Nanobody mutations against a glutaredoxin family protein

Target, a glutaredoxin family protein: MPTKEHKITIYSTQNCPYCVMLKDYLKEKGFKYTDIDVSKDHKKAEEMIEKSGQMGVPVADIDGQIVIGFDKVKVKKILGIN

Starting nanobody, the initial working design (residues numbered sequentially): QVQLVETGGGLVQAGGSLRLSCAASGNISSLNSTGWYRQAPGKQRELVAAIFSGGITLYADSVQGRFTISRDNAKNAVYLQMNSLTPEDTAVYFCNANLYTDGEGPKIDNYWGQGTQVTVSS

Computed backbone of the complex, before any changes:
């Protein structure tokens, strides 16, 4: 069986420290992600709002599971990180 | 606990202007983003404008160039200046705020105002 891969999308803006922290944490743990700057695309901002129910950043979509903010406990749980 | 109160709605003729205000009660020092949504009868709520913690703004295409979102941190207030109004802008306008929480990796709490009616007559 192939190792499990994750589909991770991060909705973020520039000048967002917790967006940077989340992305750095994922890189540190060896996960790849797609980064979407929602301030440059109203349709992507609406996509984030539809998924999360709110407009704050960051928002992570991890295999369809929505994590609002840099919720490290929830990210660890979903990704199986100790 | 944060409460948001909108003011400034009302009846205005097409081509006119209104300024919406949203005052926050409670501590908003950890503010992530704020914005305005609107909902017209029979339609889904849509994002009108947002301002993020870094001062970056975003507008719906339909309001770009006519509406301006701004924030006054000293007053804990968010404003929406609405110019060149048309009947299509008629809706209930809702203030929204998102705040980081304390903890291991901050979460976001989401708050809504009760809404203020804007009616634009032709």
């Amino acid at each position: 069986m192939p190792t499990k891969e994750h589909k991770i999308t991060i909705y973020s803006t520039q000048n967002c420290p917790y967006c940077v922290m989340l992305k750095d944490y994922l890189k540190e743990k060896g996960f790849k992600y797609t980064d979407i700057d929602v301030s440059k695309d109203h349709k992507k901002a609406e996509e984030m709002i539809e998924k999360s129910g709110q407009m704050g950043v960051p928002v992570a979509d991890i295999d369809g599971q929505i994590v609002i903010g840099f919720d490290k406990v929830k990210v660890k749980k979903i990704l199986g990180i100790n | 606990q944060v409460q948001l109160v909108e003011t400034g709605g009302g009846l205005v003729q097409a081509g006119g202007s209104l300024r919406l205000s949203c005052a926050a009660s409670g501590n908003i020092s950890s503010l992530n983003s704020t914005g305005w949504y609107r909902q017209a009868p029979g339609k889904q709520r849509e994002l009108v404008a947002a301002i993020f913690s870094g001062g970056i703004t975003l507008y719906a295409d339909s309001v770009q160039g006519r509406f301006t979102i701004s924030r006054d941190n000293a007053k804990n207030a968010v404003y929406l200046q609405m110019n060149s109004l048309t009947p299509e802008d008629t809706a209930v306008y809702f203030c929204n705020a998102n705040l980081y929480t304390d903890g291991e990796g901050p979460k976001i709490d989401n708050y809504w105002g009760q809404g203020t009616q804007v009616t634009v007559s032709s």

All structures and binding effects described here come from computed models of the complex, not from measurement.

The F52R/L58M mutant is strongly disfavored by the calculation and is set aside. In the working design, these CDR2 residues rest against the target, Phe52 on Thr13 and Leu58 on His42. The mutant has no reliable docked structure. Putting a charge where an aromatic ring lay may be costly, but the two mutations cannot be separated.

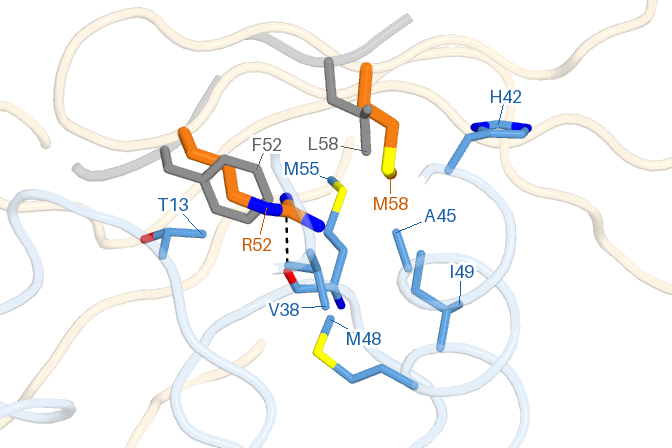
F52R/L58M near target Thr13, Val38, His42 and Met55, with old side chains gray, new ones orange and target residues blue. Each close-up shows one of several predicted models, with close polar atoms joined by dashes; only those that persist from model to model count as bonds in the text.

L58Q/N96W is predicted to weaken binding greatly, and no dependable pose emerges. It puts a polar amide where Leu58 meets target His42, and a large ring where Asn96, in CDR3, meets target Met55. Lost hydrophobic contact or crowding could each be responsible.

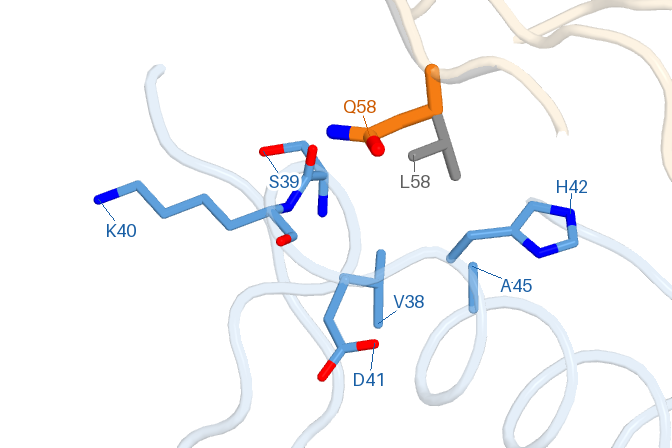
L58Q, with the mutant laid onto the earlier design's pose, near target Ser39, His42 and Ala45.

S33A/L58S leaves predicted binding about the same and is not adopted. In CDR1, Ser33 only grazes target Met55 and Gly56, whereas alanine settles against Met55. Ser58 replaces leucine's contact with target His42 by a hydrogen bond. Binder Leu47 also reaches His42 and Asn98 bonds to target Gln54, while Lys107 leaves target Asp71. These gains and losses may cancel.

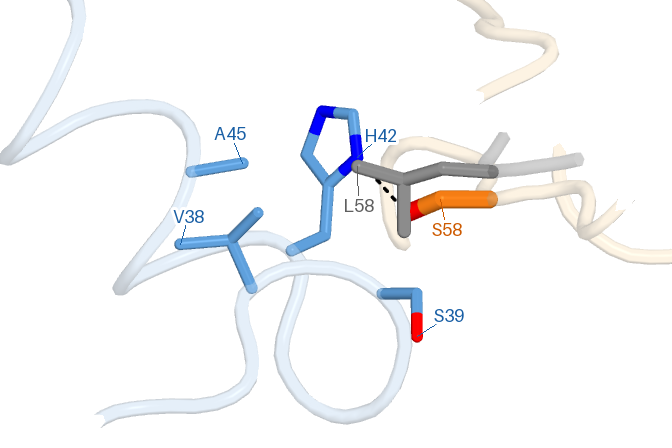
L58S beside target Val38, Ser39, His42 and Ala45.

The calculation disfavors S33W/G105N/P106W, which it cannot dock with confidence. In the working design, Pro106 of CDR3 lies against target Tyr18 and Phe70 and shares a backbone hydrogen bond with Phe70, while Ser33 and Gly105 hardly meet the target. All three replacements are larger, so a shortage of room is plausible.

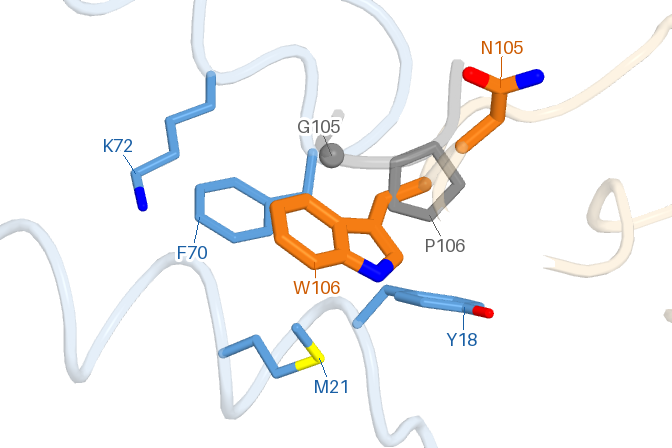
P106W/G105N near target Tyr18, Phe70 and Lys72.

Binding is predicted to weaken with N32S/Y100L/K107R, whose pose is uncertain. Binder Asn32 and Tyr100 both hydrogen-bond to the backbone of target Val57, and they touch Gly56 and Tyr18 respectively. Serine is shorter than asparagine and leucine has no hydroxyl, so both bonds may be at risk. The change at Lys107, beside target Asp71, preserves the charge.

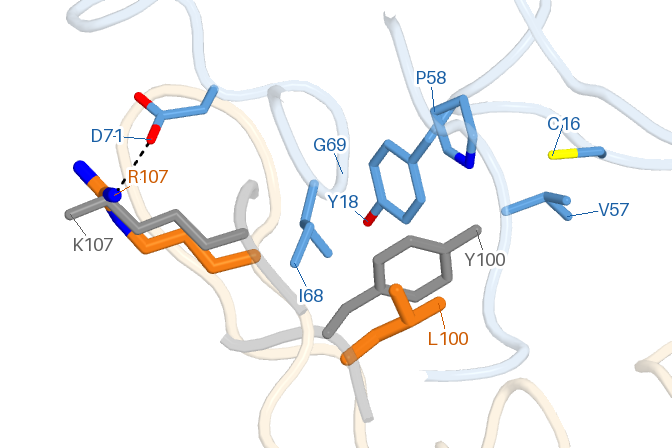
Y100L/K107R near target Tyr18, Val57 and Asp71.

T34I/G35A/F52I is also disfavored by the calculation, with no convincing placement on the target. Thr34 and Gly35 of CDR1 sit at the fringe of target Met55, and both gain bulk. Isoleucine keeps position 52 hydrophobic but removes the flat ring that meets target Thr13, so hydrophobicity alone may not suffice there.

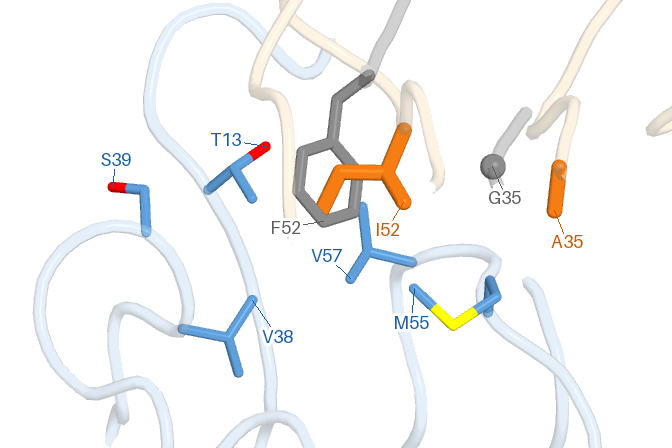
F52I/G35A near target Thr13, Met55 and Val57.

N32Q/I56Y is predicted to weaken binding. Glutamine lengthens the side chain at a position that bonds to the target's Val57 backbone, and tyrosine puts a broad ring where binder Ile56 meets target Ser39. Either could spoil a close fit, though the model is too uncertain to show how.

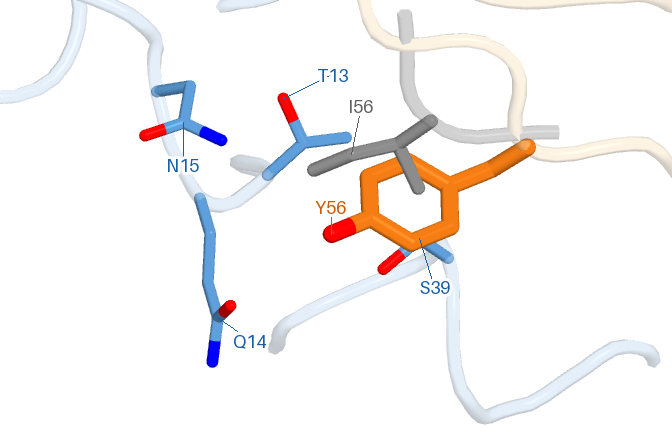
I56Y beside target Thr13, Gln14, Asn15 and Ser39.

The G54Y/N98H/G105N mutant is disfavored by the calculation and again lacks a trustworthy pose. Binder Gly54 skims target Asn15, Asn98 lies against target Gly56, and Gly105 brushes the stretch from Phe70 to Lys72. Enlarging these residues could crowd the surface, and losing glycines could restrict the loops. The starting nanobody remains the working design.

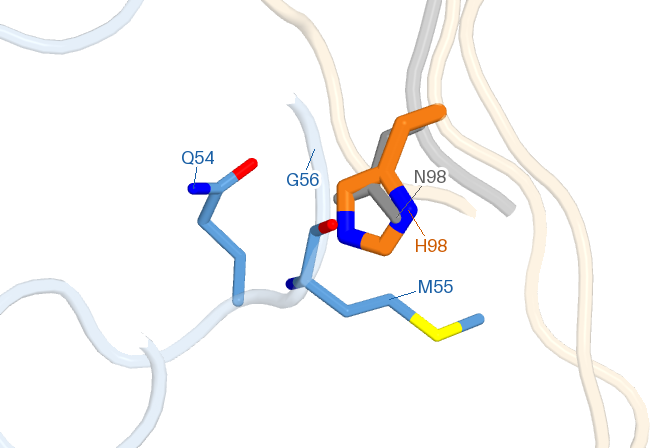
N98H beside target Gln54, Met55 and Gly56.

I56P/G105T/P106I is predicted to strengthen binding substantially and becomes the working design. Pro56 retains the contact with target Ser39 and adds Thr13. Thr105 reaches target Asp71 and Val73, a surface glycine scarcely used, while Ile106 preserves the contacts with Tyr18 and Phe70 and the backbone bond to Phe70. Elsewhere, binder Ser33 bonds to the backbone of target Met55, and binder Ser53 bonds through its backbone to Thr13 and touches Cys16. Lys107 loses Asp71. Compact side chains seem to seat both CDR2 and CDR3 better, although the credit belongs to the set.

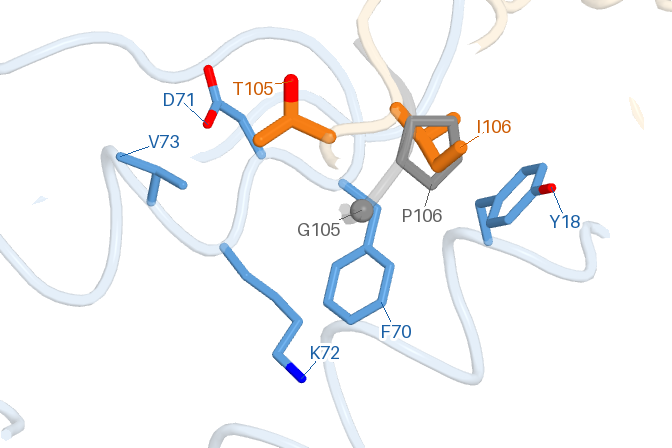
P106I/G105T near target Tyr18, Phe70, Asp71 and Val73.

Y59W/I108P is heavily disfavored by the calculation. Position 59 of CDR2 stays marginal to target His42 with either ring. In CDR3, Ile108 spans target Gly56, Val57, Ile68 and Gly69, but proline keeps only Ile68. Binder Tyr100 loses its bond to Val57, and Thr105 trades Asp71 and Val73 for Tyr18. New contacts from binder Ala50 to Met55 and Asn98 to Gln54 do not compensate. The likely cause is a CDR3 that has lost its hydrophobic anchor and shifted.

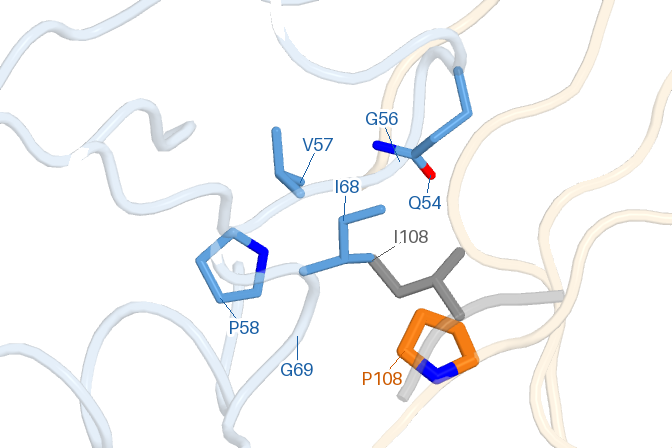
I108P near target Gly56, Val57, Ile68 and Gly69.

For L58F/N96S, the prediction is weaker binding. Phe58 keeps leucine's contact with target His42 and exchanges Ser39 for Ala45, while the shorter Ser96 nearly loses the Met55 contact that asparagine makes. Thinner coverage of that methionine is a possible explanation, though the new ring may also contribute.

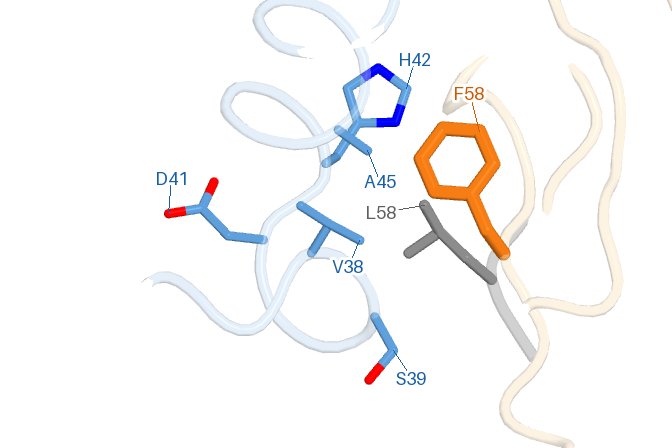
L58F beside target Ser39, His42 and Ala45.

Y59E/N96R/I106F is predicted to weaken binding sharply. Glu59, like tyrosine, hardly reaches target His42. Arg96 keeps Met55, adds Gln54 and bonds to the backbone of target Gly53, and binder Asn98 bonds to the Met55 backbone. Phe106, however, touches Phe70 and Asp71 while giving up Tyr18 and the backbone bond to Phe70. Binder Thr105 loses Asp71 and Val73, and Ile108 loses Val57. The added hydrogen bonds apparently cannot make up for dislodging this part of CDR3.

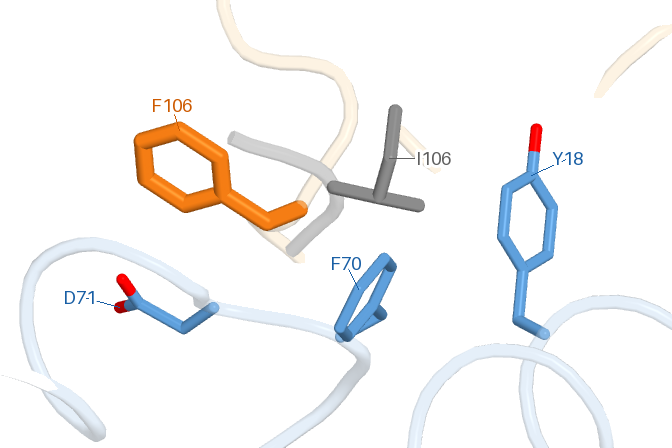
I106F beside target Tyr18, Phe70 and Asp71.

The calculation strongly disfavors P56Y/N98D and finds no credible binding mode. Tyrosine replaces the compact proline against target Thr13 and Ser39, and it appeared here in an earlier disfavored mutant too. In the working design, Asn98 touches target Met55 and Gly56 and bonds to the Gly56 backbone. Aspartate would put a charge there, perhaps with no partner.

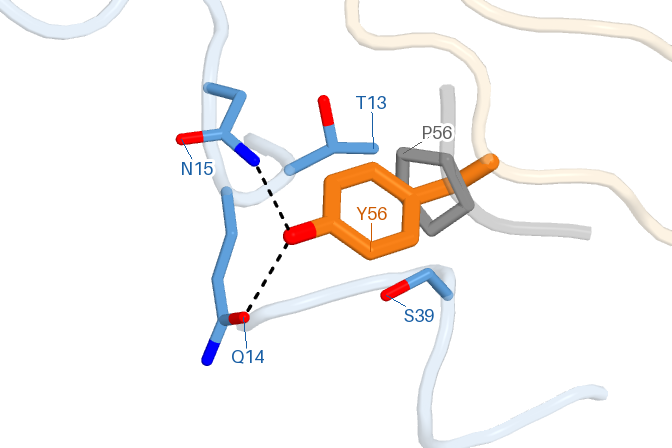
P56Y near target Thr13, Gln14, Asn15 and Ser39.

G54T/P56K brings a large predicted weakening of binding. Thr54 makes fuller contact with target Asn15 than glycine does, but Lys56 loses Thr13 and only brushes Gln14 and Ser39. Binder Ser53 loses its bond to Thr13, and Ser33 lets go of target Met55, although Ala50 now touches it. This suggests that the CDR2 turn fits best with small residues.

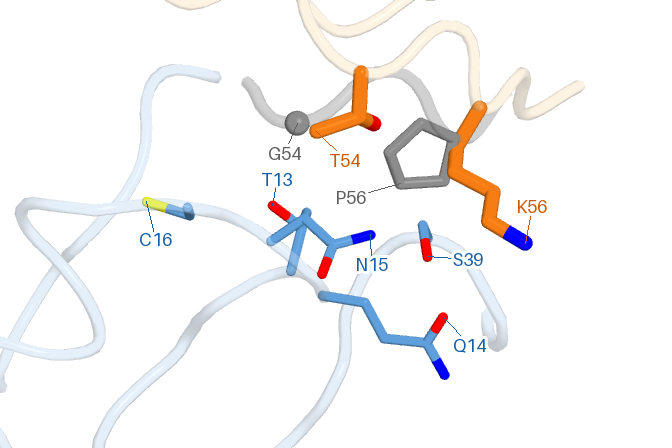
P56K/G54T near target Thr13, Gln14, Asn15 and Ser39.

N96D/N110R is disfavored by the calculation. In CDR3, Arg110 keeps asparagine's contact with target Gln54 and adds a bond to the Gly53 backbone, but Asp96 draws away from Met55. Binder Ala50 gains Met55, while Ser33 loses its bond to that residue and Pro56 loses Thr13. A carboxylate may be a poor neighbor for methionine, and the extra bond does not rescue the pair.

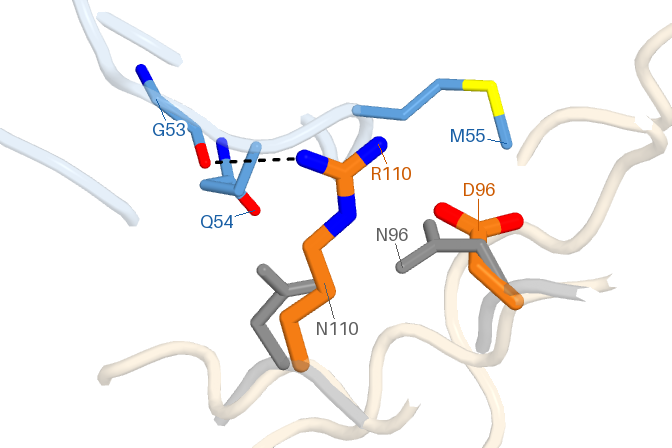
N110R/N96D beside target Gly53, Gln54 and Met55.

S33A/F52Y is predicted to strengthen binding and is carried forward as the working design. Ala33 still touches target Met55 but lacks serine's bond to its backbone. Tyr52 now bonds to that backbone, presumably through its hydroxyl, and its ring keeps Thr13 while exchanging Val38 and Ser39 for Val57. CDR2 readjusts: Gly54 forms a backbone bond to target Asn15, Pro56 moves from Ser39 toward Gln14, Leu58 reaches Ala45, and Ser53 releases Thr13 and Cys16. The mutations may be complementary, with tyrosine taking over serine's polar role, but neither is tested alone.

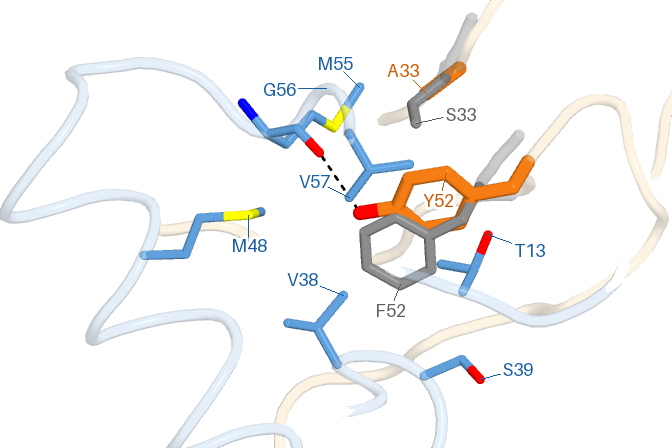
F52Y/S33A near target Thr13, Met55, Gly56 and Val57.

A33F/G54V is strongly disfavored by the calculation, leaving no reliable pose. Phenylalanine needs far more space against target Met55 than alanine, and valine may distort the turn in which binder Gly54 bonds to target Asn15. The result matches earlier losses with larger residues at both positions, always in combination with other mutations.

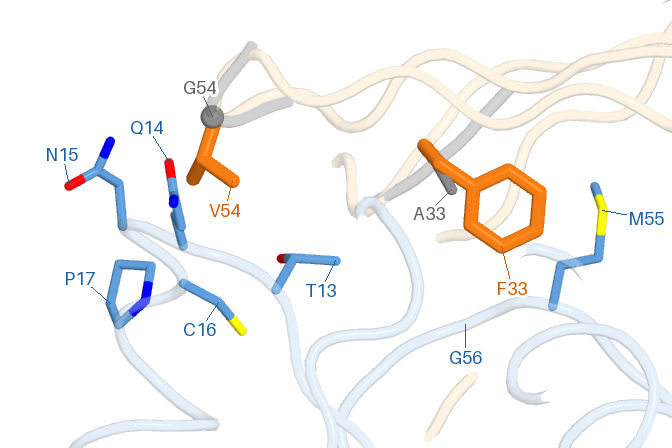
G54V/A33F near target Asn15, Cys16, Met55 and Gly56.

S30N/N98A is favored by the calculation and becomes the working design. Position 30 in CDR1 has no steady target contact before or after. Ala98 gives up asparagine's contact with target Met55 and its bond to the Gly56 backbone, only grazing Gln54 and Gly56, and framework Tyr37 also loses Met55. The contacts do not explain the improvement. Relief of crowding or of a partly buried amide is possible, as is an indirect effect of Asn30.

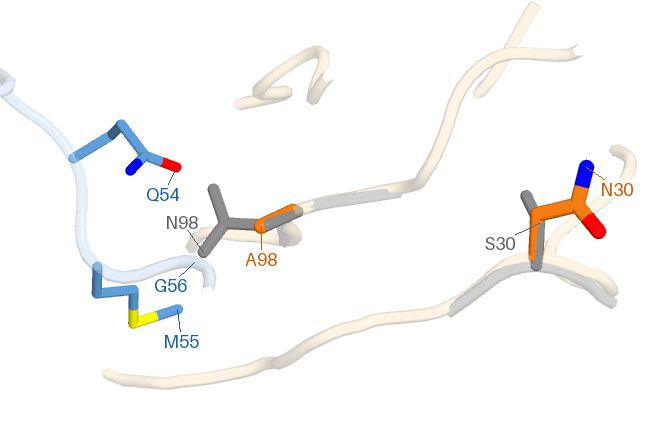
N98A, from the S30N/N98A mutant, beside target Gln54, Met55 and Gly56.

The best design overall carries S30N/S33A/F52Y/I56P/N98A/G105T/P106I. It has a confidently modelled interface and is predicted to bind much more strongly than the starting nanobody.

Final sequence: QVQLVETGGGLVQAGGSLRLSCAASGNISNLNATGWYRQAPGKQRELVAAIYSGGPTLYADSVQGRFTISRDNAKNAVYLQMNSLTPEDTAVYFCNAALYTDGETIKIDNYWGQGTQVTVSS

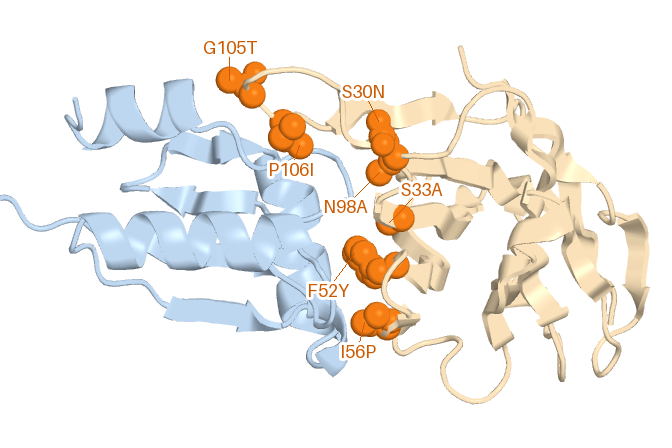
The whole final complex, with the target pale blue, the binder pale orange and side chains that differ from the start as orange spheres.

The predictions favor a binder that grips the target's Met55 to Val57 loop with backbone hydrogen bonds and close nonpolar contact. Binder Asn32 and Tyr100 bond to Val57, and aromatic Tyr52 bonds to Met55 while lying against Thr13 and Val57. Around Met55, the preferred residues are small or neutral: alanine at 33 and 98 and asparagine at 96. In CDR3, branched side chains suit the neighboring surface, with Ile108 across Gly56, Val57, Ile68 and Gly69, Ile106 against Tyr18 and Phe70 with its backbone bond intact, and Thr105 against Asp71 and Val73. In CDR2, the models favor a compact Gly54 and Pro56 turn beside target Asn15 and Thr13. Leu58 meets His42 and Ala45, though serine is tolerated there alongside Ala33, and framework Leu47 and Asp61 engage target Ile49 and His42 respectively.

The predictions discourage large rings at binder positions 33, 56 and 106, any enlargement of Gly54, charges at 52, 56, 96 and 98, and proline at 108. Each of these was tried alongside other mutations, so the individual preferences are inferences. An added hydrogen bond is not enough on its own: the calculation disfavors mutants that gain one while loosening the existing fit around target Met55, Val57 or Phe70.